Researcher: The target is a DUF1801 domain-containing protein from a Paracoccaceae bacterium: MRKFADPNVEITFYEFPEPRRELLFDLRDTIYRVSEADKRIGDLSEELRWGDPSYITAQTNSGSTVRLGLFGKTKVALLFHCKTSLVEDFKQKYSNELKYSKNRAIVIDPLSVPPTEILENCIHASLTYKLRDS

The starting nanobody, numbered sequentially, is: QVQLQESGGGLVQAGGSLRLSCAASGRISSITVIGWFRQAPGKEREFVAAVRWSSPRTYNADSVKGRFTISRDNAKNTVSLQMNSLKPEDTAVYYCAAMTVDRSTGEYTAYWGQGTQVTVSS

Modeller: Every structure and outcome here is computed, not measured.

Researcher: Might a nanobody with alanine 50 to leucine and glycine 106 to isoleucine be expected to bind more poorly?

Modeller: Yes, poorer binding is expected. Ala50 in CDR2 rests against target Ile11, and Gly106 in CDR3 grazes target Leu48, Arg49 and Trp50. The variant has no reliable pose, so crowding is only a guess.

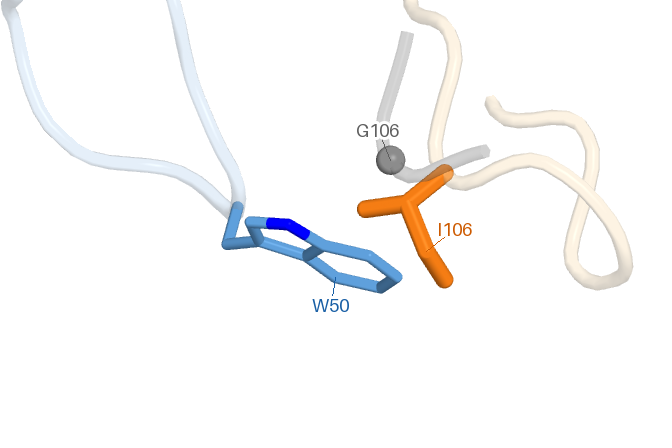
Glycine 106 to isoleucine, overlaid on the earlier pose near Trp50, with old side chains gray, new ones orange and target residues blue. The close-ups each come from a single predicted structure, whose polar contacts are dashed; the description keeps to bonds found in a majority of the models.

Researcher: Assume tyrosine 59 to histidine and threonine 109 to isoleucine. Is binding predicted to drop?

Modeller: Yes, it is predicted to drop, with no dependable pose. Tyr59 in CDR2 lies against target Tyr14 and Glu15, which a smaller ring may cover less well. Thr109 in CDR3 only brushes target Asn8.

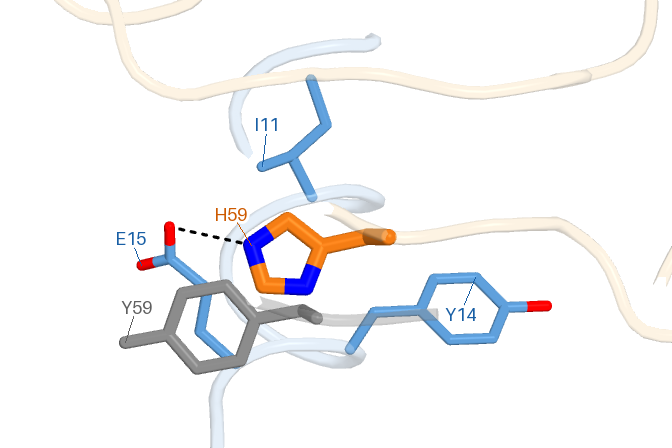
Tyrosine 59 to histidine, with target Ile11, Tyr14 and Glu15.

Researcher: Choose one label for aspartate 102 to asparagine with glutamate 107 to arginine: beneficial, detrimental or neutral.

Modeller: Beneficial, with a large predicted gain; this becomes the incumbent. Neither CDR3 residue holds a steady contact beforehand, and Asn102 still has none. Arg107 lies against target Arg49 despite their like charges, and binder Tyr108 gains a hydrogen bond to the backbone of target Gly51. The loop may be better seated, though neither mutation is isolated.

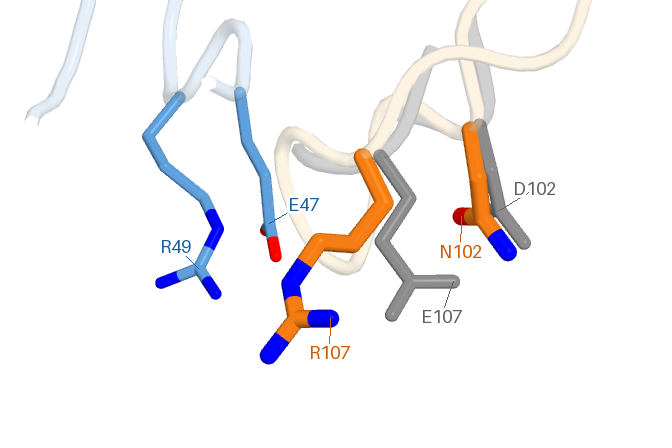
Glutamate 107 to arginine and aspartate 102 to asparagine, with target Glu47 and Arg49.

Researcher: Might serine 54 to asparagine with alanine 110 to isoleucine weaken predicted binding?

Modeller: No, it should bind better, and both carry forward. Position 54 in CDR2 makes no lasting contact either way. In CDR3, Ala110 skims target Pro7 and Asn8, whereas Ile110 packs against Pro7, plausibly a useful hydrophobic fit. Binder Met99 trades target Pro7 for Leu48, and Ala50 leaves target Ile11.

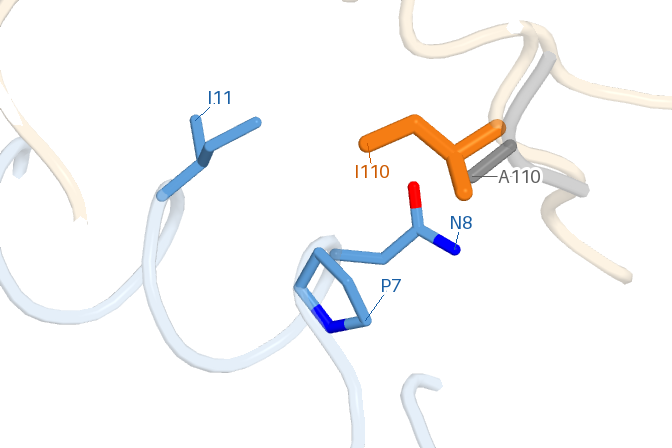
Alanine 110 to isoleucine, with target Pro7, Asn8 and Ile11.

Researcher: Assume methionine 99 to glutamine and tyrosine 108 to valine. Does predicted binding fall?

Modeller: Yes, it falls in the model. In CDR3, Met99 touches target Asn8, Ile11 and Leu48; glutamine keeps Ile11 and hydrogen-bonds to Asn8. Tyr108 spans target Asn8, Leu48, Trp50 and Gly51, but valine reaches only Asn8. The Gly51 bond disappears, as does a backbone hydrogen bond between binder Gly106 and target Trp50.

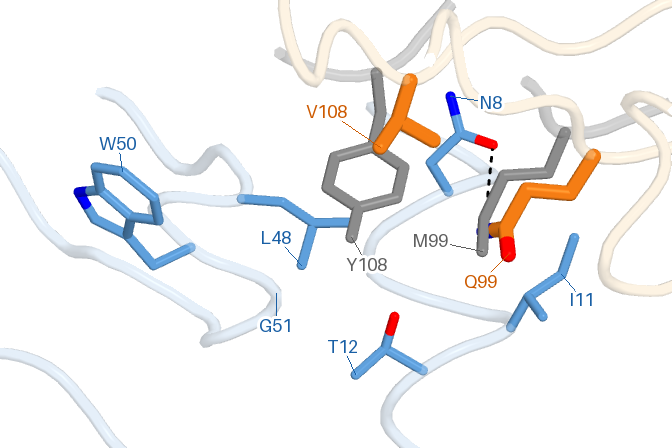
Methionine 99 to glutamine and tyrosine 108 to valine, with target Asn8, Ile11, Leu48 and Trp50.

Researcher: Which label fits valine 33 to isoleucine with threonine 105 to asparagine?

Modeller: Detrimental, by prediction. Position 33 in CDR1 still meets target Ile11, and 105 in CDR3 still grazes target Trp50. Binder Met99 loses Ile11, perhaps displaced by the larger isoleucine.

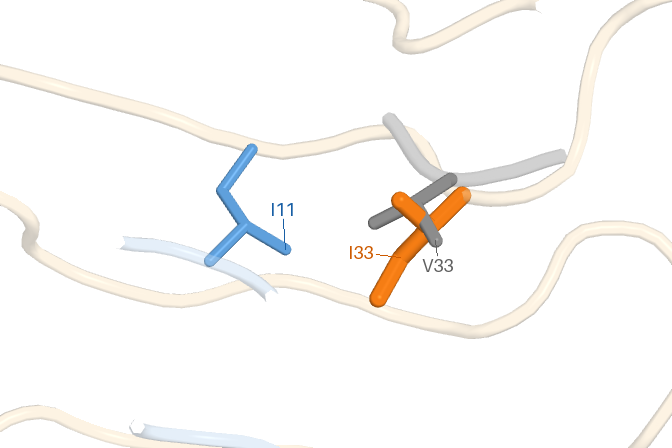
Valine 33 to isoleucine, with target Ile11.

Researcher: Might methionine 99 to glutamine alone be expected to bind more poorly?

Modeller: No, it should bind better, and becomes the incumbent. Methionine's packing gives way to a hydrogen bond with target Asn8, suggesting that an amide partner suits this spot. That points to Val108 as the earlier pair's liability.

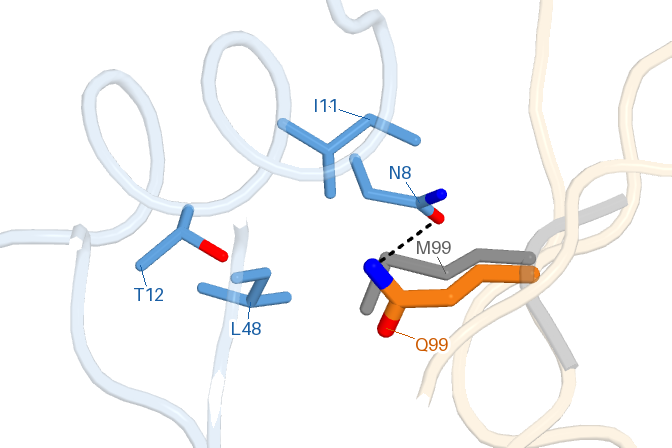
Methionine 99 to glutamine, with target Asn8, Ile11, Thr12 and Leu48.

Researcher: Assume valine 33 to isoleucine and glutamine 99 to leucine. Is binding predicted to drop?

Modeller: Yes, sharply, and no credible pose remains. Leucine cannot make glutamine's hydrogen bond to target Asn8. Methionine also lacks it yet keeps a pose, so leucine's branching, with added bulk near target Ile11, may contribute.

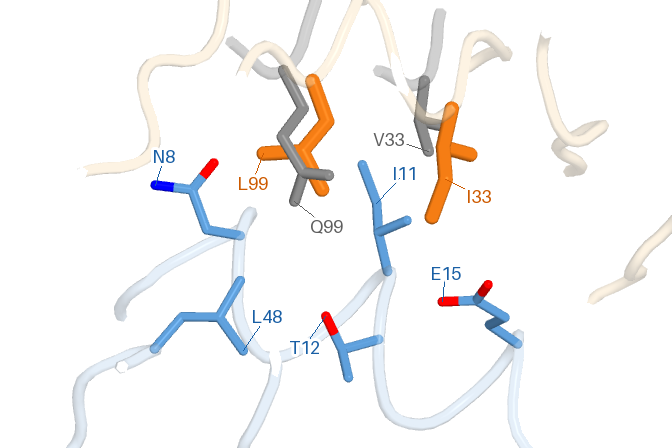
Glutamine 99 to leucine and valine 33 to isoleucine, with target Asn8 and Ile11.

Researcher: How would you label arginine 52 to glutamate with arginine 57 to lysine?

Modeller: Detrimental in the model. In CDR2, Arg52 forms a salt bridge with target Glu15, and Arg57 hydrogen-bonds to its backbone. Neither replacement holds a contact, and binder Tyr59 slips off target Ile11. Glu15 probably repels the new glutamate.

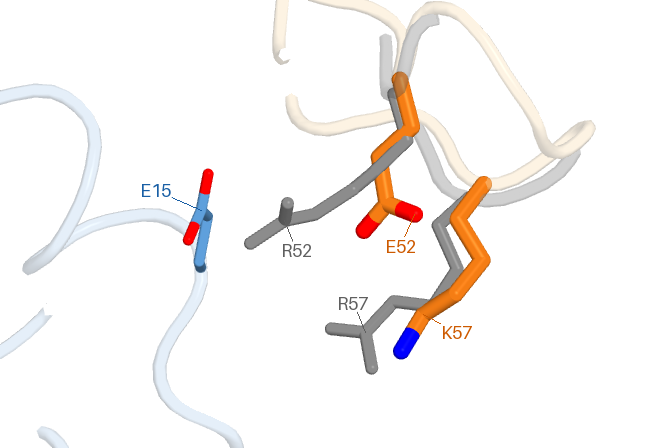
Arginine 52 to glutamate and arginine 57 to lysine, with target Glu15.

Researcher: Might valine 33 to phenylalanine with arginine 57 to histidine bind more poorly?

Modeller: Yes, poorer binding is expected. Phe33 reaches target Glu15 as well as Ile11, but His57 loses the bond to Glu15's backbone, and binder Tyr59 again leaves Ile11. Either mutation could be responsible.

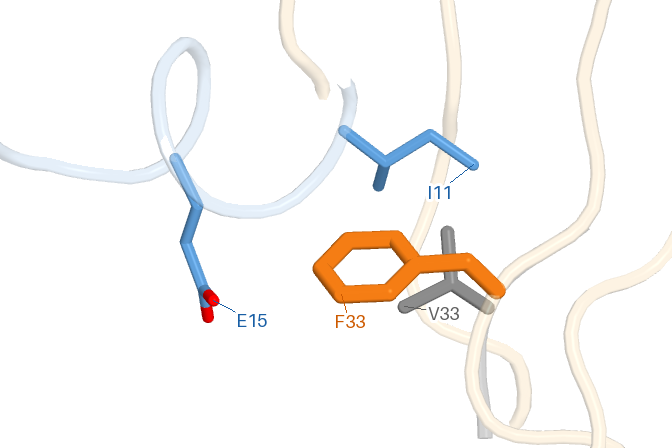
Valine 33 to phenylalanine, with target Ile11 and Glu15.

Researcher: Assume tyrosine 59 to glutamate and isoleucine 110 to serine. Does predicted binding decline?

Modeller: Yes, a steep decline is predicted, and the pose is uncertain. Tyr59 covers target Ile11, Tyr14 and Glu15, while Ile110 meets target Pro7. Shrinking both hydrophobic surfaces and putting an acid near Glu15 could explain it.

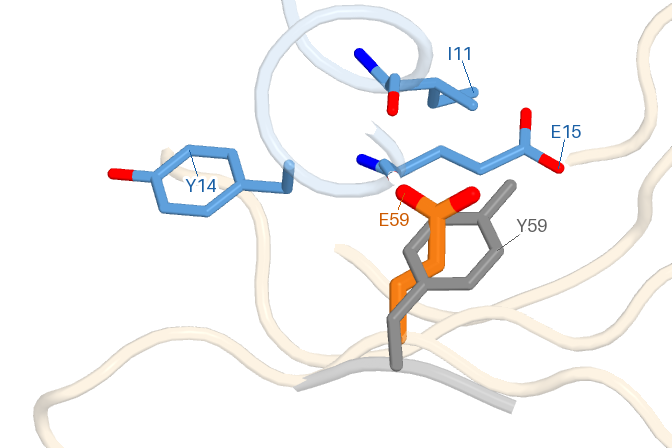
Tyrosine 59 to glutamate, overlaid on the earlier pose, with target Ile11, Tyr14 and Glu15.

Researcher: Choose a label for glycine 106 to alanine with tyrosine 108 to serine.

Modeller: Detrimental, with a large predicted loss. Ala106 touches target Trp50 but lacks glycine's backbone bond. Ser108, like valine, keeps only target Asn8, apparently too short to reach the Trp50 loop. Binder Arg57, Tyr59 and Arg107 also lose contacts, though Gln99 gains target Ile11.

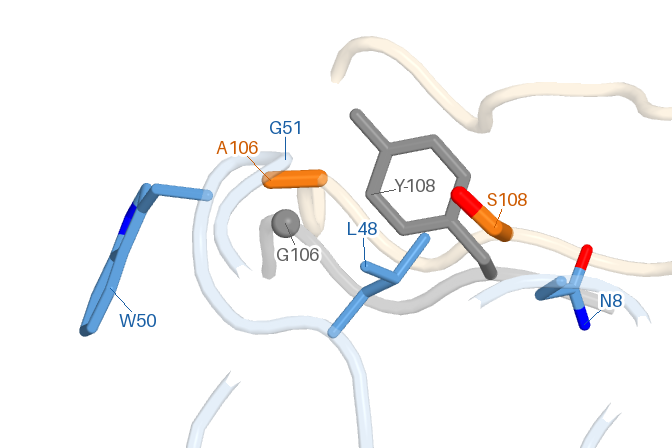
Glycine 106 to alanine and tyrosine 108 to serine, with target Asn8, Leu48, Trp50 and Gly51.

Researcher: Might threonine 58 to alanine with threonine 109 to aspartate be expected to weaken binding?

Modeller: No, binding should improve, and this becomes the incumbent. Position 58 in CDR2 has no steady contact before or after. Asp109 turns a glancing touch on target Asn8 into a hydrogen bond from its own backbone, so any benefit may come through loop shape. Binder Gln99 now packs against Asn8 too, while Arg57 loses its bond to target Glu15's backbone.

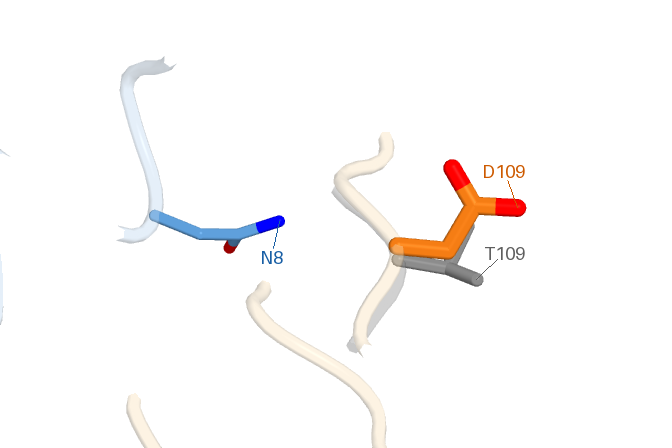
Threonine 109 to aspartate, with target Asn8.

Researcher: Assume arginine 52 to asparagine and arginine 57 to histidine. Is binding predicted to drop?

Modeller: No, it is predicted to stay about level, so the incumbent stands. Both arginines now form salt bridges with target Glu15. Asn52 substitutes a hydrogen bond, His57 hardly reaches it, and framework Glu44 leaves target Lys3. A neutral donor apparently suffices for Glu15.

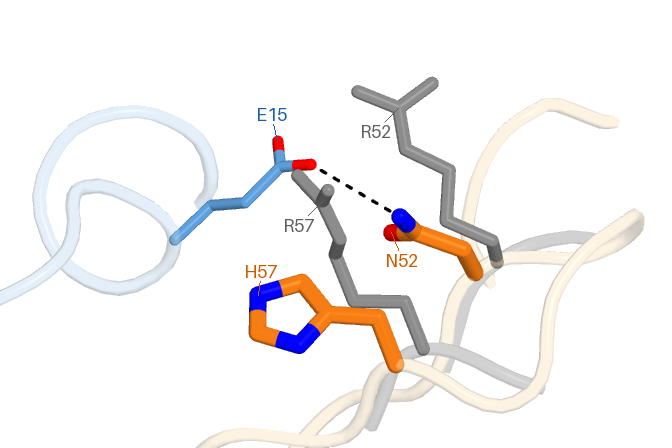
Arginine 52 to asparagine and arginine 57 to histidine, with target Glu15.

Researcher: Which label suits isoleucine 28 to threonine with valine 101 to leucine?

Modeller: Neutral, by prediction, and neither is kept. These CDR1 and CDR3 positions make no steady target contact with either side chain.

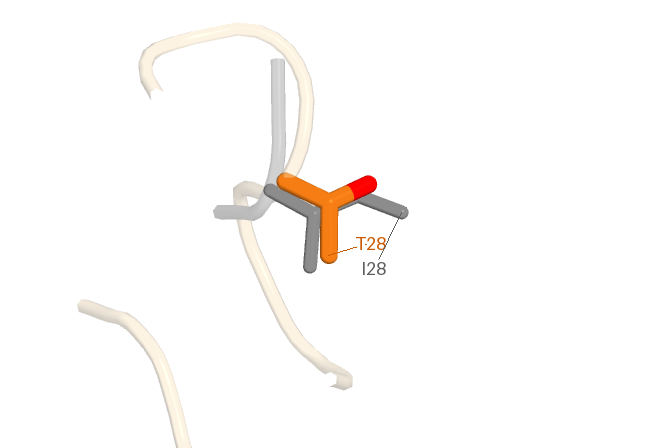
Isoleucine 28 to threonine, with no target residue close enough to draw.

Researcher: Might glycine 106 to arginine with tyrosine 108 to tryptophan bind more poorly?

Modeller: Yes, poorer binding is expected. Trp108 covers the same target residues as tyrosine but lacks the Gly51 bond. Arg106 rests on target Trp50 without glycine's backbone bond, and binder Asp109 loses its bond to target Asn8. Binder Arg57 regains target Glu15's backbone, but bulk seems a poor substitute for CDR3's hydrogen bonds.

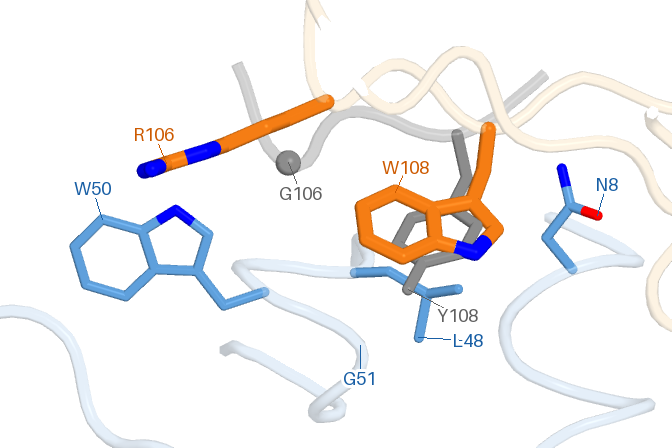
Glycine 106 to arginine and tyrosine 108 to tryptophan, with target Asn8, Leu48, Trp50 and Gly51.

Researcher: Assume threonine 105 to isoleucine and isoleucine 110 to asparagine. Does predicted binding fall?

Modeller: Yes, it is predicted to fall. Position 105 still just brushes target Trp50. Asn110 keeps touching target Pro7, though an amide probably suits that nonpolar ring less well, and binder Gln99 loses its hydrogen bond to target Asn8.

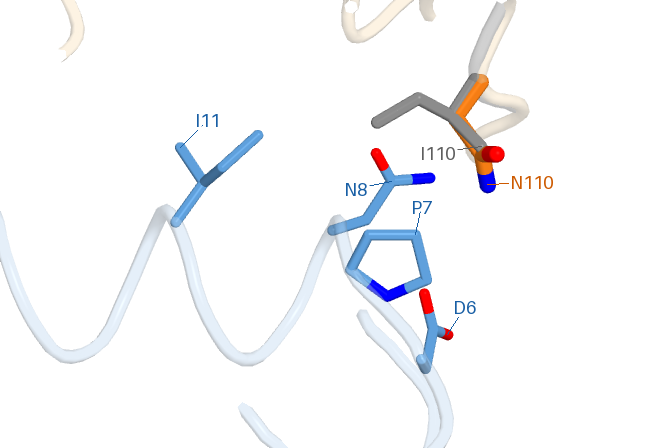
Isoleucine 110 to asparagine, with target Asp6, Pro7, Asn8 and Ile11.

Researcher: Which design comes out best?

Modeller: The incumbent carrying Asn54, Ala58, Gln99, Asn102, Arg107, Asp109 and Ile110, predicted to bind far better than the start, with a confidently modelled interface: QVQLQESGGGLVQAGGSLRLSCAASGRISSITVIGWFRQAPGKEREFVAAVRWNSPRAYNADSVKGRFTISRDNAKNTVSLQMNSLKPEDTAVYYCAAQTVNRSTGRYDIYWGQGTQVTVSS

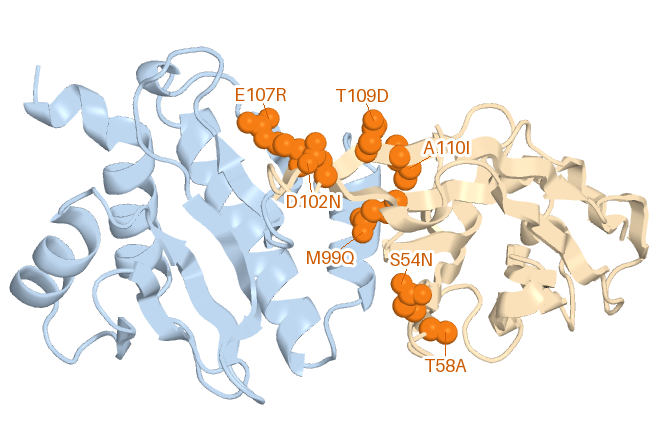
The final complex, target pale blue and binder pale orange, with side chains that differ from the start as orange spheres.

Researcher: What does this target want from a binder?

Modeller: The predictions favor hydrophobic cover on the target's Pro7, Ile11 and Tyr14, supplied by binder Val33, Tyr59 and Ile110 alongside framework Phe37, Phe47 and Trp112. They favor polar partners for target Asn8, from Gln99 and Asp109's backbone, and arginine or a neutral donor at binder 52 for target Glu15. Framework Asp62 adds a salt bridge to target Arg21. Around target Arg49, Trp50 and Gly51, they favor Gly106, Arg107 and Tyr108, combining packing with hydrogen bonds to the backbone.

They disfavor acids facing Glu15, extra bulk at binder 33 or 106, polar residues at 110, and replacing either Tyr59 or Tyr108, though these warnings come from paired mutations, so individual blame is uncertain.